The target is the calponin-homology (CH) domain of human calmin: RKAIKALLAWVQRKTRKYGVAVQDFAGSWRSGLAFLAVIKAIDPSLVDMKQALENSTRENLEKAFSIAQDALHIPRLLEPEDIMVDTPDEQSIMTYVAQFLERFP

The starting binder is a nanobody of 119 residues: QVQLQESGGGLVQAGGSLRLSCAASERIISSGFAGWYRQAPGKEREFVATITKSGSTGYADSVKGRFTISRDNAKNTVYLQMNSLKPEDTAVYYCAARQIIALALYRYWGQGTQVTVSS

The predicted pose of the binder on its target:
Amino acid sequence: RKAIKALLAWVQRKTRKYGVAVQDFAGSWRSGLAFLAVIKAIDPSLVDMKQALENSTRENLEKAFSIAQDALHIPRLLEPEDIMVDTPDEQSIMTYVAQFLERFP
Amino acid sequence: QVQLQESGGGLVQAGGSLRLSCAASERIISSGFAGWYRQAPGKEREFVATITKSGSTGYADSVKGRFTISRDNAKNTVYLQMNSLKPEDTAVYYCAARQIIALALYRYWGQGTQVTVSS
Repeated sequence: RKAIKALLAWVQRKTRKYGVAVQDFAGSWRSGLAFLAVIKAIDPSLVDMKQALENSTRENLEKAFSIAQDALHIPRLLEPEDIMVDTPDEQSIMTYVAQFLERFP
Repeated sequence: QVQLQESGGGLVQAGGSLRLSCAASERIISSGFAGWYRQAPGKEREFVATITKSGSTGYADSVKGRFTISRDNAKNTVYLQMNSLKPEDTAVYYCAARQIIALALYRYWGQGTQVTVSS
């Protein structure tokens, strides 16, 4: 629980200036924009948030996972299908997002 | 070697129904993500349906309202109920499962079951 609050606070700090509200590790991630915002906060050259708003959800998720693996060396633990559900799995999202905090505190 | 085994495919008339089953010899399905994909001749494998560890579901647009994914964790089995079948649903249907163990993703595929929908 303390770890959940710390991870959420970290994500909120990374995503705030891109206009992406993150309130949980489930529904807030369904659009793929939160993943891309975290990546952009780490390396602004990797993501175009304006283009992301025009892309489909599947495109955004695929880009996020590919960029994170290829450029940031974050293991690809999720597929777009895992997120494109009514309520994504919180533990799986937390496990994945924690890797970003681990490498880029 | 742990495998996913599909069953329930066959030949059916358009408008008909089939129920696919996929069972594993270990708790791969109950401990991870499970789903169905399909591949028609000359086409790439495409996503059909998925179910999360908590039971939340997702579907490809082409099957929404006609197909239903479900899971029985006690039997380590995932199902695909296919209603209102169309000739374009003709494909080999593959069961898939994914697990995250020790920060690695493990992927499992069945061998596939043929579904043929005649007009």

The site on the target combines acidic residues (Glu79, Glu81, Asp82, Asp86, Asp89) with hydrophobic Leu77 and Val85. At the start, the binder's CDR2 lies along target residues 85 to 89, CDR1 meets Asp82, CDR3 covers Leu77 and Glu79, and the framework touches Glu81. Numbering is sequential along each chain and follows no antibody scheme.

All structures and outcomes here are computed predictions, untested by experiment. Each step makes substitutions in the running best, initially the starting binder, and is compared with it.

Q: Does the Ile28Val/Ser56Gly variant gain or lose affinity for the target?

A: It gains predicted affinity and becomes the running best. Binder residue 28 has no lasting target contact in either form. Ser56 rests against target Val85 and Thr87 and hydrogen-bonds to the target backbone, whereas glycine only grazes this loop. In exchange, binder Ser54 gains hydrogen bonds to target Asp89, and the binder's Thr57 backbone bonds further with Asp86. Glycine may let CDR2 settle more closely, though its effect is not isolated.

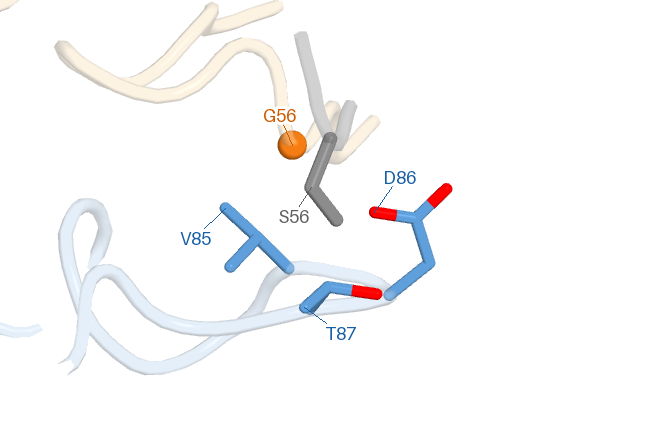
Ser56Gly beside target Val85, Asp86 and Thr87, with the old side chain gray, the new residue orange and the target's residues blue. Dashes in these pictures mark polar contacts in a single prediction; the discussion ignores those that don't recur across predictions.

Q: Does Thr57Ser/Leu105Phe reduce the binder's affinity for the target?

A: Yes, predicted affinity falls sharply. Ser57 keeps the backbone hydrogen bonds to target Asp86. Leu105, however, packs against target Leu77, while phenylalanine merely brushes Arg76 and Glu79. Losing that hydrophobic pairing is a plausible cause.

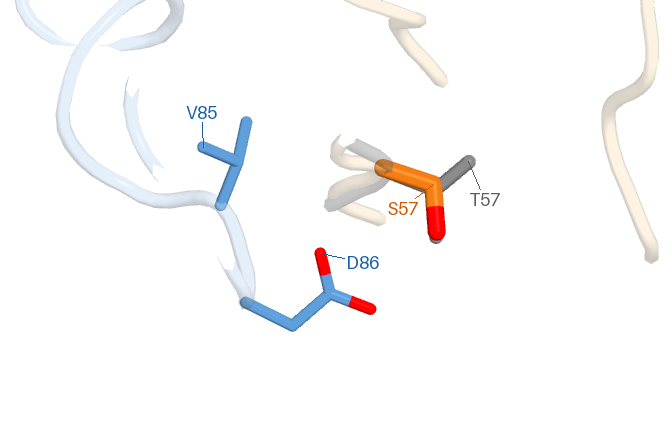
Thr57Ser beside target Val85 and Asp86.

Q: Verdict on Gly56Ser/Gly58Lys?

A: Strongly detrimental in the prediction. The two binder glycines skim the target loop from Met84 to Thr87, and the variant cannot be placed reliably on the target. There may be too little room for side chains here. Since the starting binder accommodates Ser56, the long lysine is the likelier culprit.

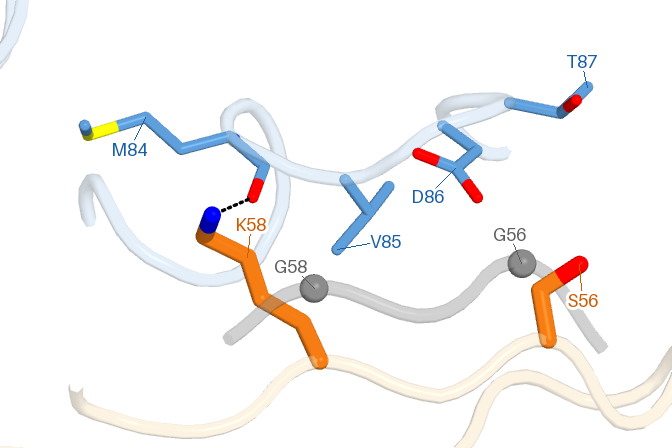
Gly56Ser/Gly58Lys beside target Met84, Val85, Asp86 and Thr87.

Q: Is it true that Phe33Ser/Ser54Tyr would leave binding unaffected?

A: No, binding is predicted to drop. Phe33 lies against target Asp82 and Ser92, while serine hardly reaches Asp82 in this variant. Tyr54 leans on target Asp89 without the hydrogen bonds of Ser54, probably a poor trade for a carboxylate. Either substitution could contribute.

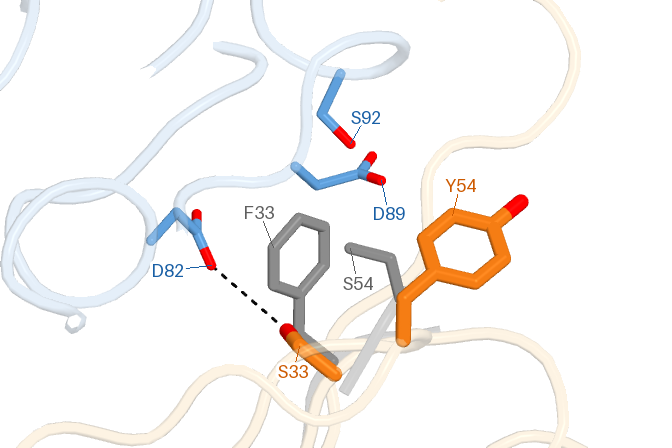
Phe33Ser/Ser54Tyr beside target Asp82, Asp89 and Ser92.

Q: What verdict would you give Thr57Leu/Leu105Phe for binding the target?

A: Unfavourable; modelled binding goes down. Leu57 retains the backbone bonds to target Asp86, and this time Phe105 does sit against target Leu77, as leucine does. The contacts leave the loss unexplained.

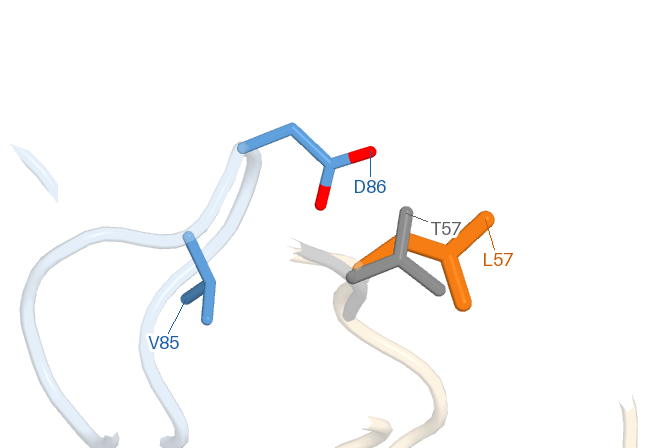
Thr57Leu beside target Val85 and Asp86.

Q: Does Gly56Ile/Thr57Leu leave the binder's affinity intact?

A: No, predicted affinity drops steeply. In the running best, Gly56 lies lightly over target residues 85 to 87 and Thr57 bonds to Asp86, but the variant has no dependable binding arrangement. Leu57 preserves those bonds in the previous step, which suggests that branched isoleucine at 56 crowds the loop.

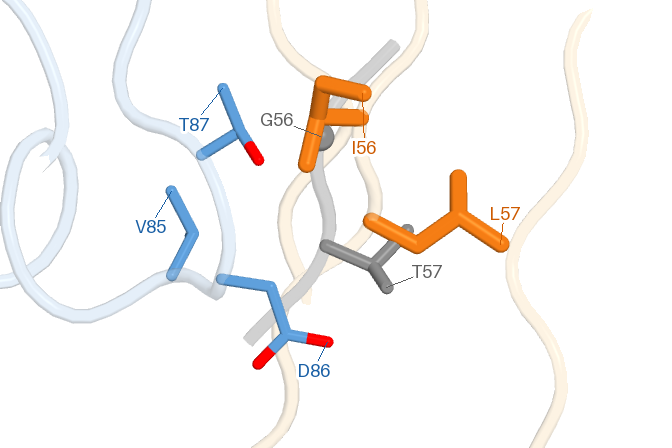
Gly56Ile/Thr57Leu beside target Val85, Asp86 and Thr87.

Q: Does the Ala104Arg/Tyr106Leu variant gain or lose affinity?

A: It gains predicted affinity, and both substitutions join the running best. Binder residue 104 only grazes target Leu77, as alanine or arginine, and residue 106 has no persistent contact either way. Extra positive charge might suit this acidic site, but no direct contact accounts for the gain.

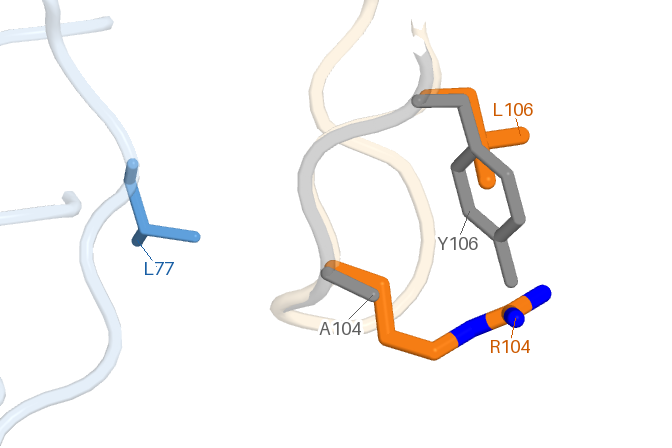
Ala104Arg/Tyr106Leu with target Leu77.

Q: Does Phe33Asn/Leu105Arg reduce affinity for the target?

A: Yes, it reduces computed affinity. Asn33 replaces the ring's packing with a hydrogen bond to target Asp82. Arg105 gives up target Leu77 for a salt bridge to Glu79, close to the target's similarly charged Arg76. Binder Arg107 shifts from Glu79 to Glu81, and binder Ser54 loses its backbone bond to Asp89. The new polar contacts apparently do not repay these losses.

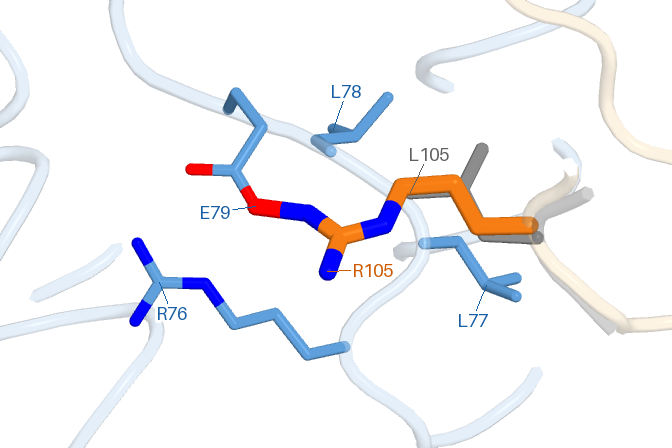
Leu105Arg beside target Arg76, Leu77, Leu78 and Glu79.

Q: Verdict on Phe33Ile/Arg107Gly?

A: Detrimental to predicted binding. Ile33 still meets target Asp82 but not Ser92. Removing the Arg107 side chain ends its proximity to target Arg76, but also its salt bridge to Glu79, and binder Tyr37 loses its hydrogen bond to target Glu81. The bridge may be worth more than the repulsion costs, although the substitutions are not separated.

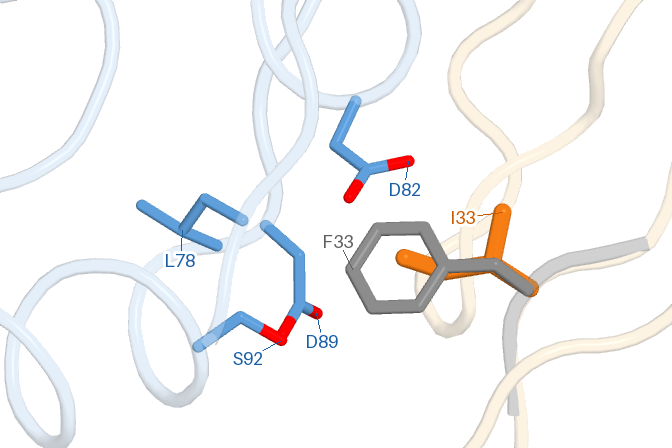
Phe33Ile beside target Asp82, Asp89 and Ser92.

Q: Is it true that Arg98Tyr/Leu105Met would leave binding unaffected?

A: No, binding is expected to drop greatly, and no trustworthy complex emerges. In the running best, Arg98 lies along target Glu79 and forms a salt bridge with Asp82, while Leu105 covers target Leu77. Neutral tyrosine cannot supply that bridge, a likely cost whatever methionine does.

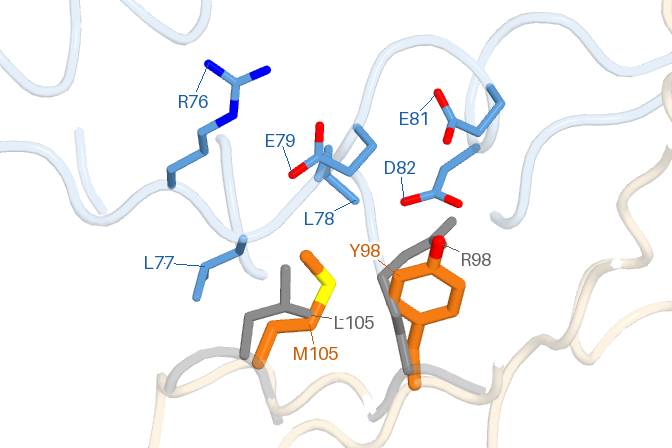
Arg98Tyr/Leu105Met laid onto the earlier design's pose, beside target Leu77, Glu79 and Asp82.

Q: What verdict would you give Gly56Lys/Leu105Phe?

A: Very unfavourable; predicted binding falls a long way. The variant's position is too uncertain to read contacts from. Lysine adds bulk where glycine skims target residues 85 to 87, and phenylalanine alters the partner of target Leu77. Crowding at 56 fits the earlier steps, but Phe105 also appears in earlier losses.

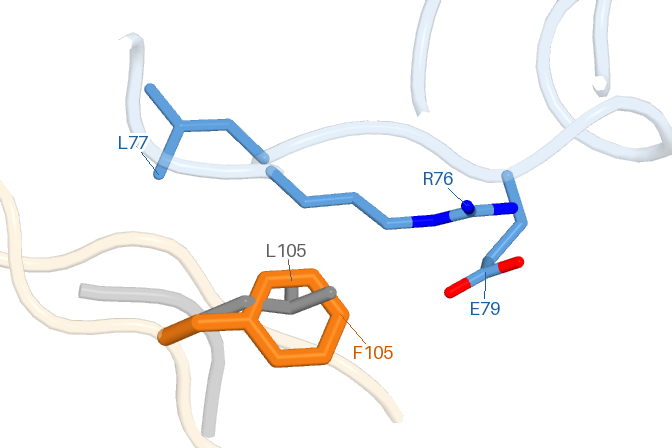
Leu105Phe laid onto the earlier design's pose, beside target Arg76, Leu77 and Glu79.

Q: Does Phe33Asn/Arg98Tyr leave affinity intact?

A: No, computed affinity drops heavily, with no reliable placement of the binder. Phe33 and Arg98 both contact target Asp82, so its packing and salt-bridge partners change together. Asn33 still permits a modelled interface when paired with Arg105, which points toward the loss of Arg98.

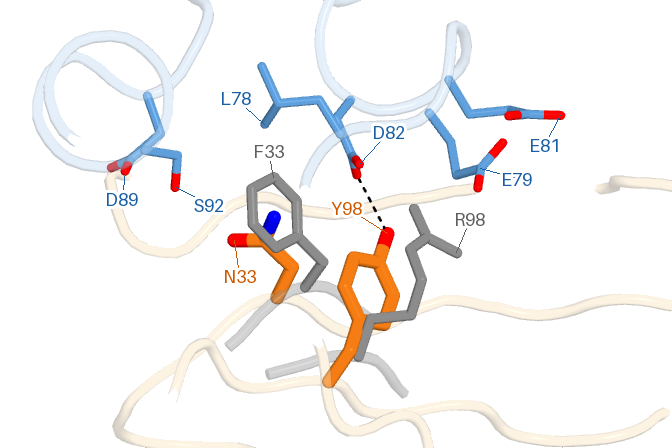
Phe33Asn/Arg98Tyr beside target Glu79, Asp82 and Ser92.

Q: Does the Ser54Thr/Thr57Glu variant gain or lose affinity?

A: Neither; predicted affinity is about the same, so the running best stands. Thr54 keeps a hydroxyl bond to target Asp89, though the backbone bond goes, and binder Arg107 adds packing against target Glu79. Glu57 still holds target Asp86 through its backbone, which may explain why an acidic side chain is tolerated there.

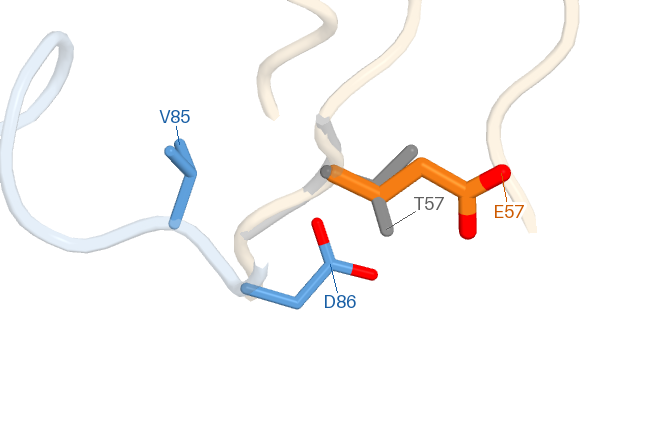
Thr57Glu beside target Val85 and Asp86.

Q: Does Arg98Leu/Leu103Thr reduce affinity?

A: Yes, it greatly reduces predicted affinity, and the binder finds no convincing position. Leucine at 98 cannot form arginine's salt bridge to target Asp82, and threonine shortens the side chain that rests on target Gln99. Aromatic and aliphatic replacements of Arg98 both accompany large losses, suggesting that its charge matters.

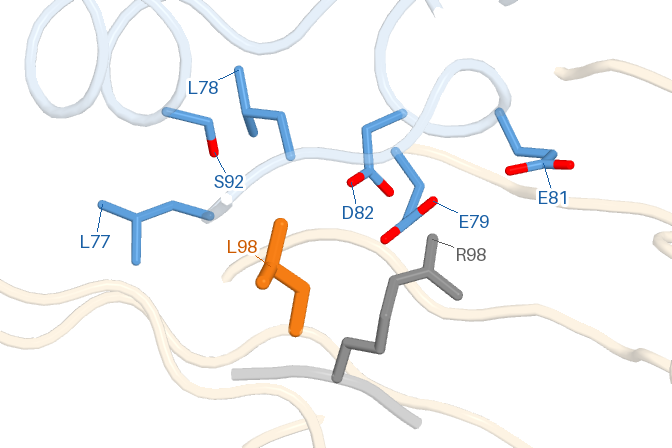
Arg98Leu beside target Glu79, Glu81 and Asp82.

Q: Verdict on Thr57Ala/Leu105Tyr?

A: Detrimental, as modelled. Ala57 keeps the backbone bonds to target Asp86, and Tyr105 reaches target Glu79 as well as Leu77. Binder Arg98 loses its packing against Glu79. Target Asp89 loses the backbone bond from binder Ser54, but gains packing from Phe33 and Thr52 and a salt bridge from Lys53. The larger ring may shift the interface, though such mixed changes give no clear cause.

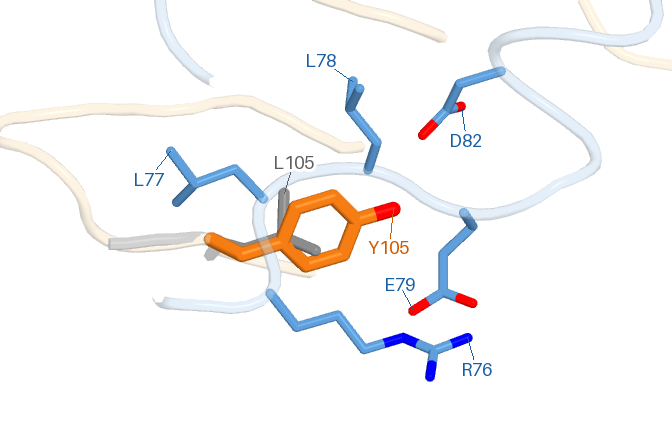
Leu105Tyr beside target Arg76, Leu77 and Glu79.

Q: Is it true that Ile101Leu/Leu103Gly would leave binding unaffected?

A: Yes, predicted binding is essentially unaffected, and the running best is kept. Binder residue 101 makes no stable contact in either form. Gly103 gives up leucine's packing against target Gln99 and just brushes Pro75 and Leu77, so the Gln99 contact seems dispensable. This adds to the case for Arg98Leu as the cause of the loss with Arg98Leu/Leu103Thr.

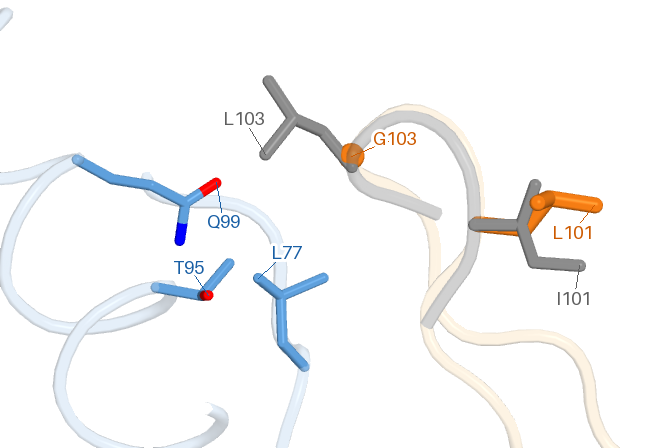
Ile101Leu/Leu103Gly with target Leu77, Thr95 and Gln99.

Q: What verdict would you give Phe33Ser/Lys53Arg?

A: Favourable; predicted binding goes up, and this becomes the running best. Ser33 exchanges packing against target Asp82 and Ser92 for a hydrogen bond to Asp82. Arg53 keeps lysine's hydrogen bond to target Gln91, packs against Gln91 and Asp89, and forms a salt bridge with Asp89, although binder Ser54 loses its backbone bond there. Arginine's broad guanidinium group seems suited to spanning both residues. Phe33Ser also appears in a loss, alongside Ser54Tyr, so serine cannot be assumed to help alone.

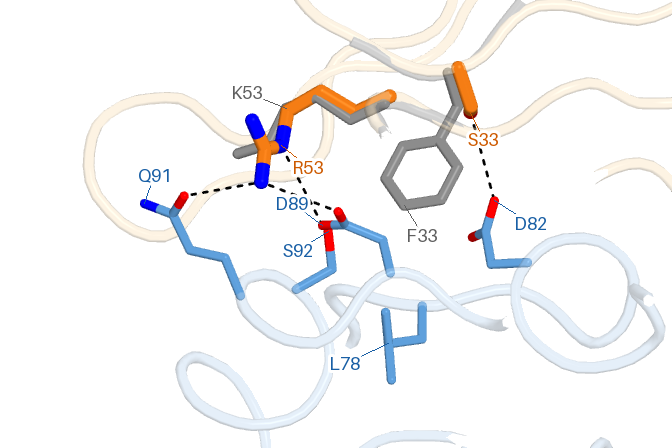
Phe33Ser/Lys53Arg beside target Asp82, Asp89, Gln91 and Ser92.

The best design overall carries Ile28Val/Phe33Ser/Lys53Arg/Ser56Gly/Ala104Arg/Tyr106Leu. Its interface is modelled with confidence, and it is predicted to bind far better than the starting binder.

Its sequence is: QVQLQESGGGLVQAGGSLRLSCAASERVISSGSAGWYRQAPGKEREFVATITRSGGTGYADSVKGRFTISRDNAKNTVYLQMNSLKPEDTAVYYCAARQIIALRLLRYWGQGTQVTVSS

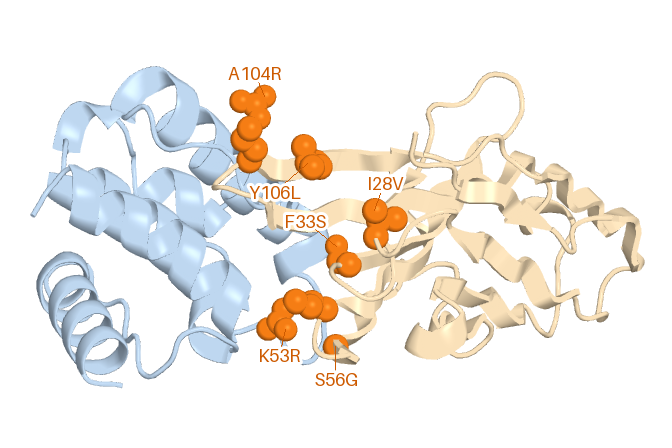
The final complex, with the target pale blue, the binder pale orange and the side chains that differ from the start as orange spheres.

Against this target, the predictions favour a binder that meets the acidic surface with positive charges and hydrogen-bond donors. Binder Arg98 pairs with target Asp82, Arg107 with Glu79, and Arg53 with Asp89 and Gln91. A small hydroxyl side chain at binder position 54 suits target Asp89, and Ser33 suits Asp82 in the company of Arg53. Hydrophobic and packing contacts complete the interface: binder Ile100 and Leu105 on target Leu77, Thr52 on Val85, and Phe47 on Glu81.

In CDR2, the predictions favour glycine at 56 and 58, probably so that the backbone of residue 57 can lie close to target Asp86; those bonds survive several different side chains at 57. They disfavour bulk at either glycine, removal of Arg98 or Arg107, and aromatic or charged replacements of Leu105. Because every step changes two residues, these preferences for single positions remain inferences.